The target was a transcriptional regulator of the XRE family from Enterobacterales, possibly represented here by a single domain. The site was a largely helical surface edged by loops.

Target sequence: MKNKIEVSSGNVYEDLDLPDSTTMFLKAQLASKITDIIKDNHYTQNQAAEILGIPQSKLSGLMRGQFRGVSELKMMECLLRLGLDVEIVVREQSSEKKSSSLIPRVIFA

Starting binder: MSRNERLRRKLEELLEAVKKLQRYYRGRRGGRNLVELILNDIERIFEEEDRRRGRRGFFRRFFRLLRR

Backbone model:
């Protein structure tokens, strides 16, 4: 019962021993939210690209999973432009999470 | 460990990691899109490894089967 249930909610990039795992998992979560908002508001890709201030070709790639070349800061800017507030909360880690795994959590309220 | 055994082990790890990811986000709002974006990115990584290693679409074929 005490197995790490966080392992399945953990970082798949780390599970696969892929480089930059913390960064990539964070970026994936941000990119996913950006694309969700665009779809939920029924923006065309051209409309969304104009709102986000990026070329349509870059947005198209982002929505297909090509987010490695987009910085976390840029993605946070994109979320702000889409009308979301962005809060960064830093909390002390619990003793349960003192494994070597670094799993960034992005919470969307 | 032989090259083939190392490849099979990596494939097993990939399958297990993908199953865990899919299972965790099943039924969650936005989870399908997150999983899709992650799988698209991971597929590109392993396709590049195929090219570097001279393999003819080994992981590309795996990901096509996984997505069905």
């Amino acid at each position: 019962m005490k197995n790490k249930i966080e392992v399945s909610s953990g970082n798949v990039y780390e599970d696969l021993d892929l480089p930059d795992s913390t960064t990539m998992f964070l970026k994936a979560q941000l990119a996913s939210k950006i694309t969700d908002i665009i779809k939920d508001n029924h923006y065309t890709q051209n409309q969304a690209a104009e709102i986000l201030g990026i070329p349509q070709s870059k947005l198209s790639g982002l929505m297909r999973g090509q987010f490695r070349g987009v910085s976390e800061l840029k993605m946070m800017e994109c979320l702000l432009r889409l009308g979301l507030d962005v809060e960064i909360v830093v909390r002390e880690q619990s003793s349960e999470k003192k494994s070597s795994s670094l799993i960034p959590r992005v919470i969307f309220a | 460990m032989s090259r083939n055994e190392r490849l099979r082990r990596k494939l097993e790890e990939l399958l297990e990691a993908v199953k865990k990811l899919q299972r965790y986000y099943r039924g969650r709002r936005g989870g399908r899109n997150l999983v899709e974006l992650i799988l698209n990115d991971i597929e590109r990584i392993f396709e590049e490894e195929d090219r570097r290693r001279g393999r003819r679409g080994f992981f590309r074929r795996f990901f096509r089967l996984l997505r069905r």

The binder's first helix lay along the target's Ser8 to Leu16 stretch, while its second ran from Asp36 and Ser32 past Phe25 and Tyr13 to Arg68. All structures and outcomes described here were computed, with each effect judged from a predicted interface and none measured.

The first candidate, D41K, showed far poorer predicted binding than the starting design. In the binder's second helix, Asp41 had hydrogen-bonded to the target's Tyr13, rested against Phe67 and formed a salt bridge with Arg68. Lysine yielded no reliable pose, plausibly because it set a positive charge beside that arginine.

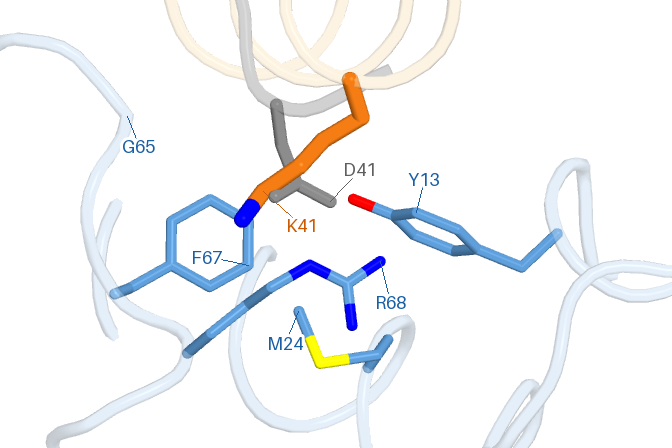
D41K laid onto the earlier pose near target Tyr13, Phe67 and Arg68, with the old side chain gray, the new one orange and target residues blue. Each close-up shows one of several predicted models, with close polar atoms joined by dashes; the text counts only contacts that most of the models share.

With I42L, modelled engagement with the target intensified, and this candidate became the best design so far. Ile42, in the second helix, had touched the target's Val12, Tyr13 and Leu16, and leucine kept only the latter two. Its different branching may have fitted this hydrophobic patch more comfortably.

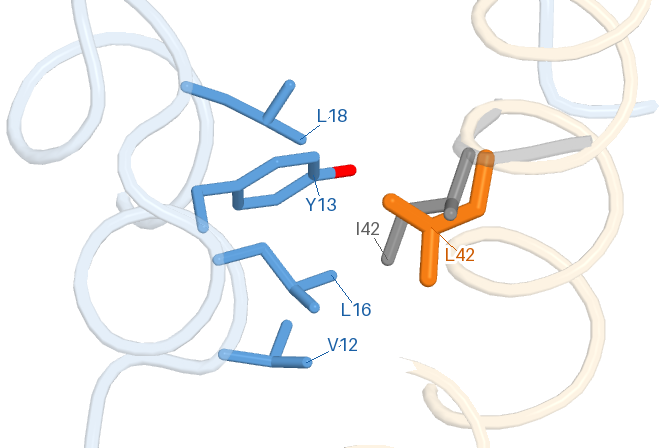
I42L beside target Val12, Tyr13, Leu16 and Leu18.

The L14A variant was predicted to associate less readily than the best design so far. Alanine still reached the target's Leu16, but the binder's Ala17 and Leu21 lost their hold on Leu16 and Val12, respectively. The larger leucine probably helped seat the first helix, and it was retained.

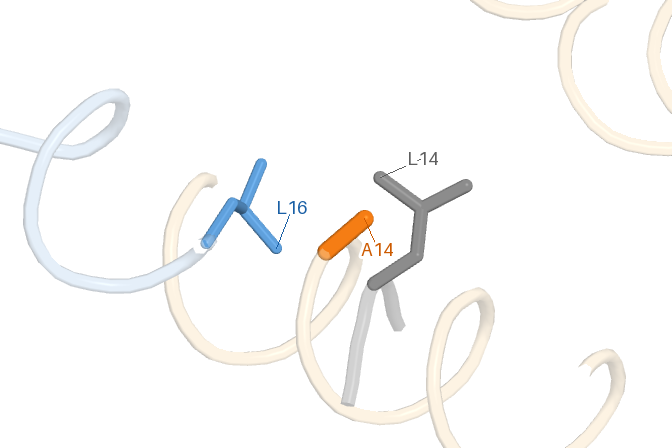
L14A beside target Leu16.

The I38F candidate showed much poorer predicted binding. Ile38, in the second helix, had nestled among the target's Val12, Tyr13, Phe25 and Ala28. With phenylalanine the complex could not be placed with confidence, suggesting a pocket too tight for the ring.

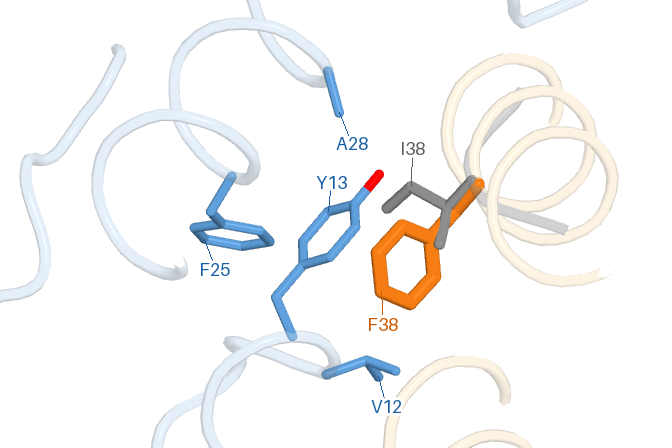
I38F among target Val12, Tyr13, Phe25 and Ala28.

Engagement was predicted to strengthen with I45V, which was carried forward. Further along the second helix, Ile45 had lain against the target's Leu18 and Arg68, whereas valine touched only Leu18. The binder's Tyr25 gained contact with Ser9 while its Leu21 left Val12, so a small repositioning may have contributed.

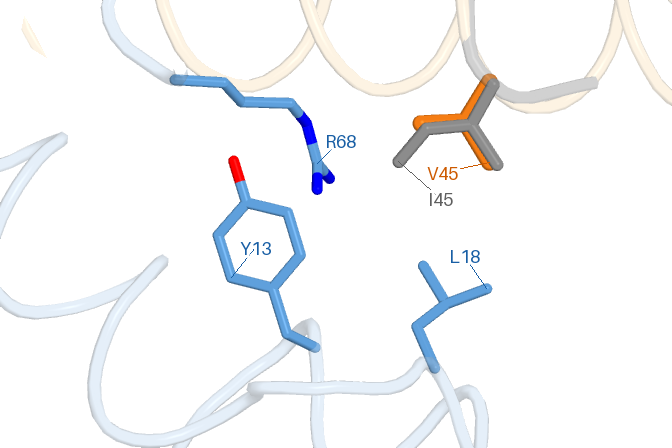
I45V near target Tyr13, Leu18 and Arg68.

A candidate combining Y24F, R29F and V45T was expected to associate far less readily. In the first helix, Phe24 gave up the tyrosine's contacts with the target's Val7, Ser8 and Ser9. Loop residue 29 grazed the target's Asp40 instead of Phe108, and the polar Thr45 traded packing on Leu18 for a hydrogen bond to Arg68. No single swap could be blamed.

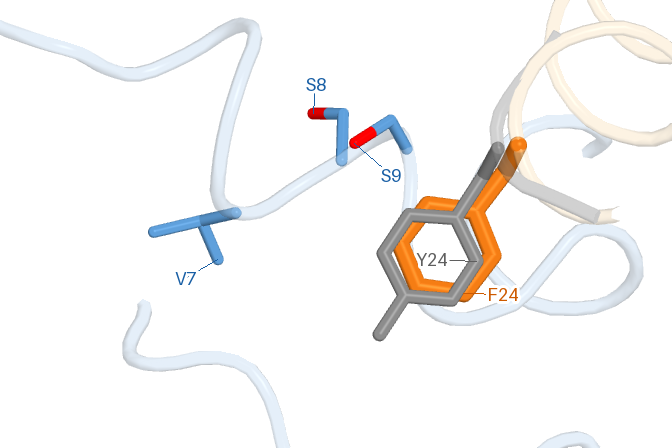
Y24F beside target Val7, Ser8 and Ser9.

The F46E variant showed poorer predicted binding. Phe46, in the second helix, had only brushed the target's Leu16 and Leu18, but glutamate made no lasting contact, and the binder's Val45 also lost Leu18. A charge was probably unwelcome beside these leucines.

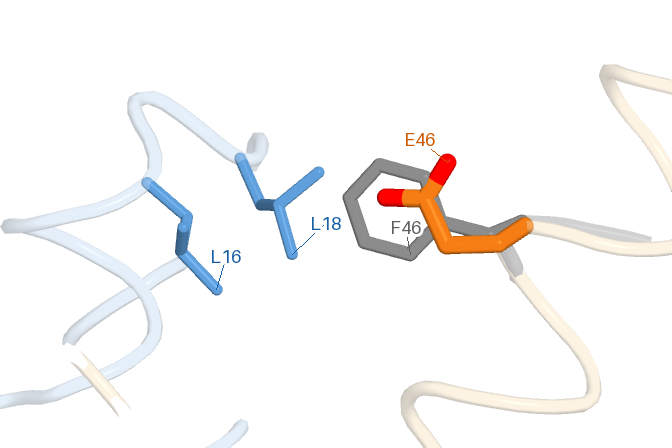
F46E near target Leu16 and Leu18.

With D41Y, R44S and G54R together, modelled engagement faded sharply. No dependable pose emerged. The swaps removed Asp41's carboxylate and the Arg44 side chain, which had hydrogen-bonded to the backbone of the target's Arg64 and Gly65, while loop residue Gly54 had made no regular contact. Losing the acid was a plausible cause, given D41K, but was not isolated.

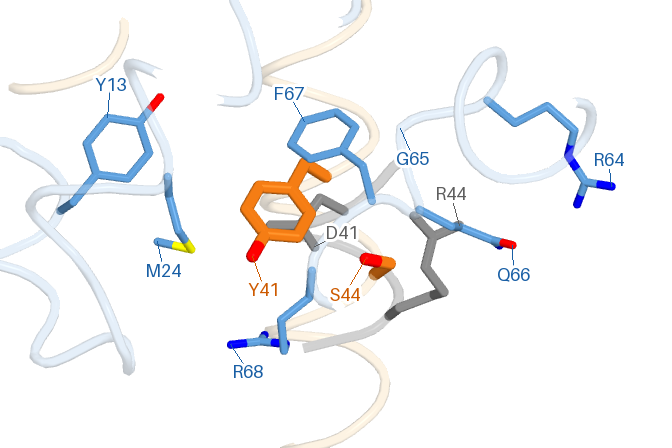
D41Y and R44S near target Tyr13, Arg64, Gly65 and Arg68.

The candidate carrying K10R, N33T and R44F was predicted to associate more readily and became the best design so far. In the first helix, Arg10 hydrogen-bonded to the backbone of the target's Leu16, where lysine had made no stable contact. Early in the second helix, Asn33 had hydrogen-bonded to the target's Ser32, Thr35, Asp36 and Lys39; threonine kept the Asp36 bond and leaned on Ser32 and Thr35. Phe44 exchanged arginine's backbone bonds for packing against Arg68, removing a positive charge from a basic neighbourhood. The gain belonged to the set as a whole.

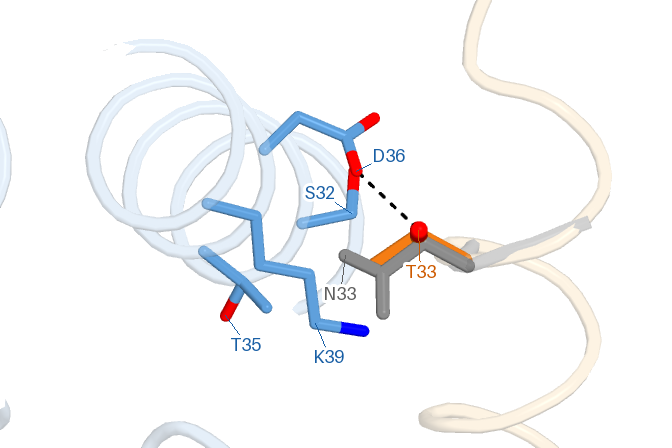
N33T beside target Ser32, Thr35, Asp36 and Lys39.

The combination of K20R, I38W and V45A showed far poorer predicted binding. In the first helix, Arg20 touched the target's Val7 but lacked lysine's salt bridge to Asp15. Trp38 reached Tyr13 but lost Ala28, and Ala45 no longer met Leu18. Crowding at position 38 would agree with I38F, although the other swaps may have contributed.

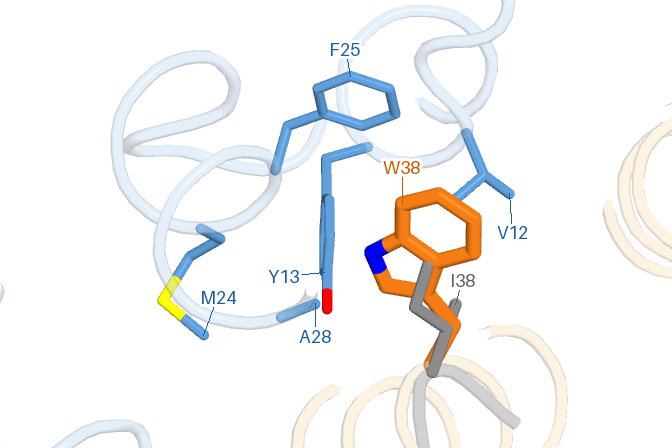
I38W among target Val12, Tyr13, Phe25 and Ala28.

Predicted engagement fell steeply with R10Y, E13D and D41E. Tyr10 lost the bond to the target's Leu16 backbone, which leucine binder residue 13 skimmed both before and after. Glu41 preserved the links to Tyr13 and Arg68, yet the binder's Tyr24 slipped from Val7 and Ser8. Either the longer acid or the loss of Arg10 might have shifted the binder.

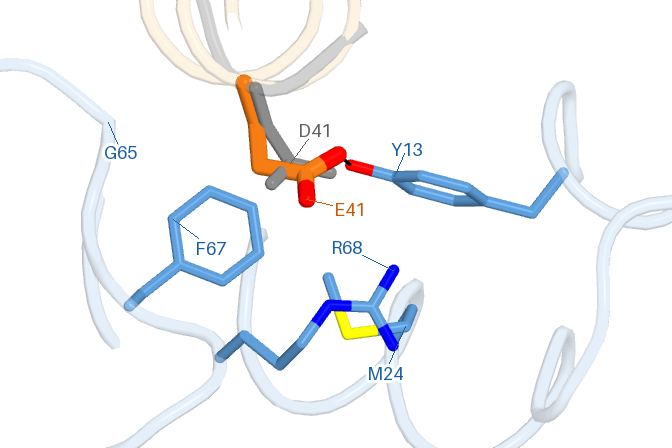
D41E near target Tyr13, Met24, Phe67 and Arg68.

The T33S variant was expected to associate about as readily as the best design so far, and was not adopted. Serine kept the hydrogen bond to the target's Asp36 without threonine's packing on Ser32 and Thr35, suggesting that the methyl group added little.

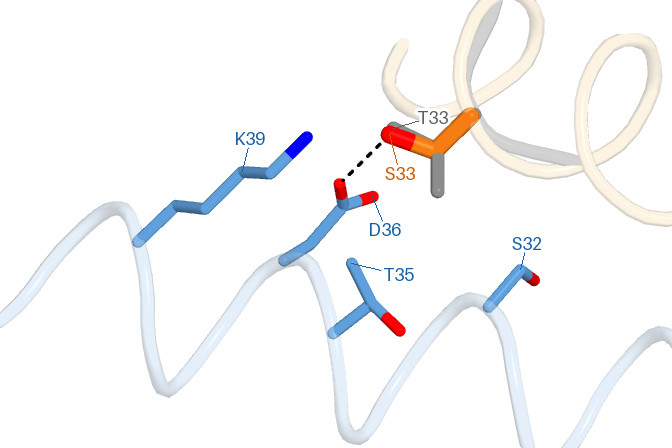
T33S beside target Ser32, Thr35, Asp36 and Lys39.

The G30L candidate showed weaker predicted binding. Gly30, in the loop between the binder's first two helices, had lightly touched the target's Asp36, and leucine added only a glancing contact with Phe108. The turn may have needed glycine's backbone freedom.

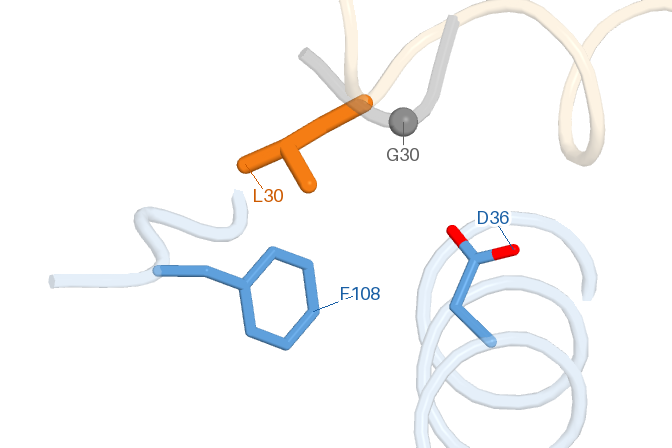
G30L near target Asp36 and Phe108.

With R53G, modelled engagement remained steady, and the swap was not kept. Neither residue held the target from this far end of the second helix. The salt bridge between the binder's Arg23 and the target's Glu6 disappeared at no evident cost.

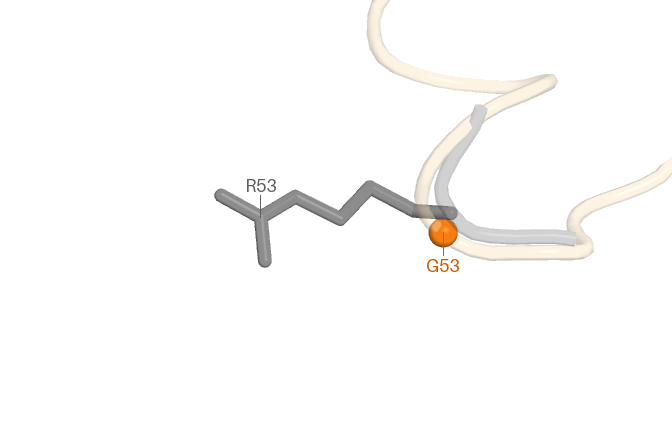
R53G, with no target residue close enough to be drawn.

The G30P variant was predicted to associate less readily. Proline, like glycine, only brushed the target's Asp36, so the local contacts did not explain the decline. Together with G30L, it suggested that this loop preferred a small, flexible residue.

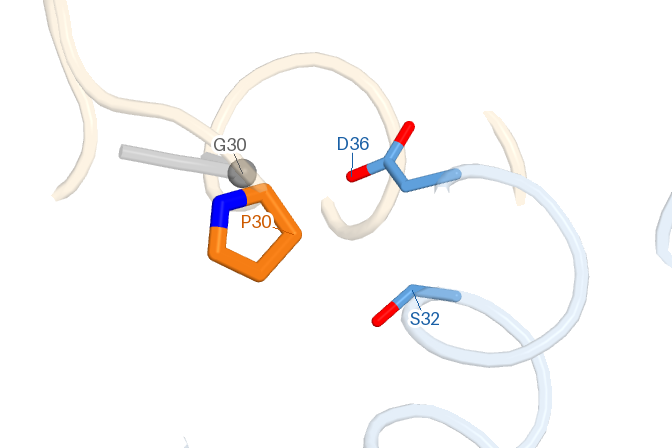
G30P near target Ser32 and Asp36.

The F44Q candidate showed essentially unchanged predicted binding, and phenylalanine stayed. Glutamine gave up the packing against the target's Arg68 and merely grazed Gln66. The aromatic ring therefore seemed unnecessary for the earlier three-swap gain.

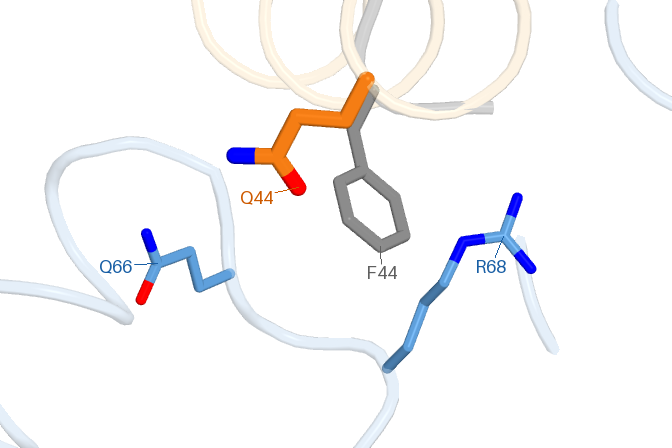
F44Q near target Gln66 and Arg68.

With L42F, F44W and V45H, predicted engagement faded. Phe42 spread across the target's Val12, Tyr13, Leu16 and Leu18, and His45 still met Leu18, but Trp44 lost Arg68. The binder's Ile38 also left Val12, and its Asp41 stopped packing against Arg68. The added bulk may collectively have displaced the second helix.

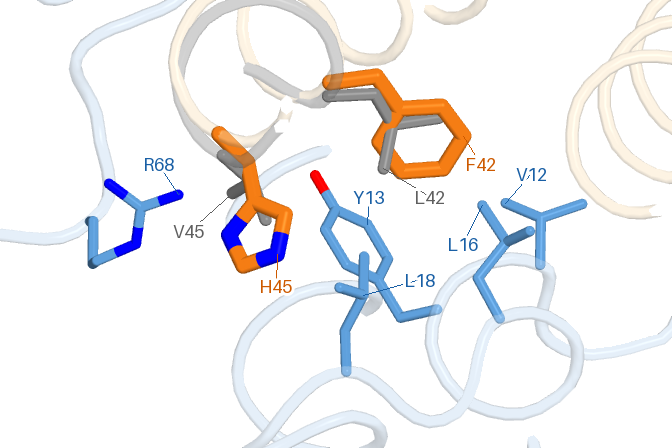
L42F and V45H near target Val12, Tyr13, Leu16, Leu18 and Arg68.

The best design overall carried K10R, N33T, I42L, R44F and I45V. Its interface was modelled with confidence, and its predicted binding was far better than that of the starting design.

Final binder: MSRNERLRRRLEELLEAVKKLQRYYRGRRGGRTLVELILNDLEFVFEEEDRRRGRRGFFRRFFRLLRR

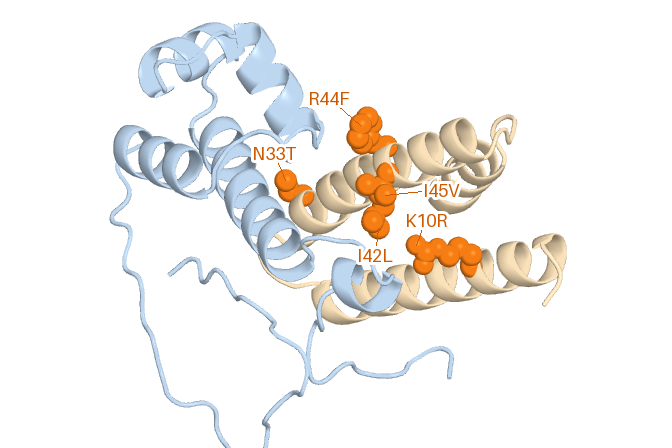
The final complex, with the target pale blue, the binder pale orange and side chains that differ from the start as orange spheres.

Overall, the predictions favored a second helix with moderately sized aliphatic side chains: Ile38 in the pocket by the target's Phe25 and Ala28, Leu42 against Tyr13 and Leu16, and Val45 against Leu18. The binder's Leu34 and Leu37 extended this face toward the target's Ser32, though neither was varied. Asp41 supplied a short acid linking the target's Tyr13 and Arg68, and a small hydroxyl residue at binder position 33 sufficed for Asp36. Around the target's Leu16, the binder's Leu14 and Phe46 were worth keeping, while Arg10 and Tyr24 added first-helix contacts whose individual value was not established. Binder positions 44 and 53 tolerated the single swaps tried. The predictions argued against a positive charge at binder position 41, aromatic bulk at 38, an acid at 46, trimming Leu14 to alanine, and replacing Gly30 with a bulky or rigid residue.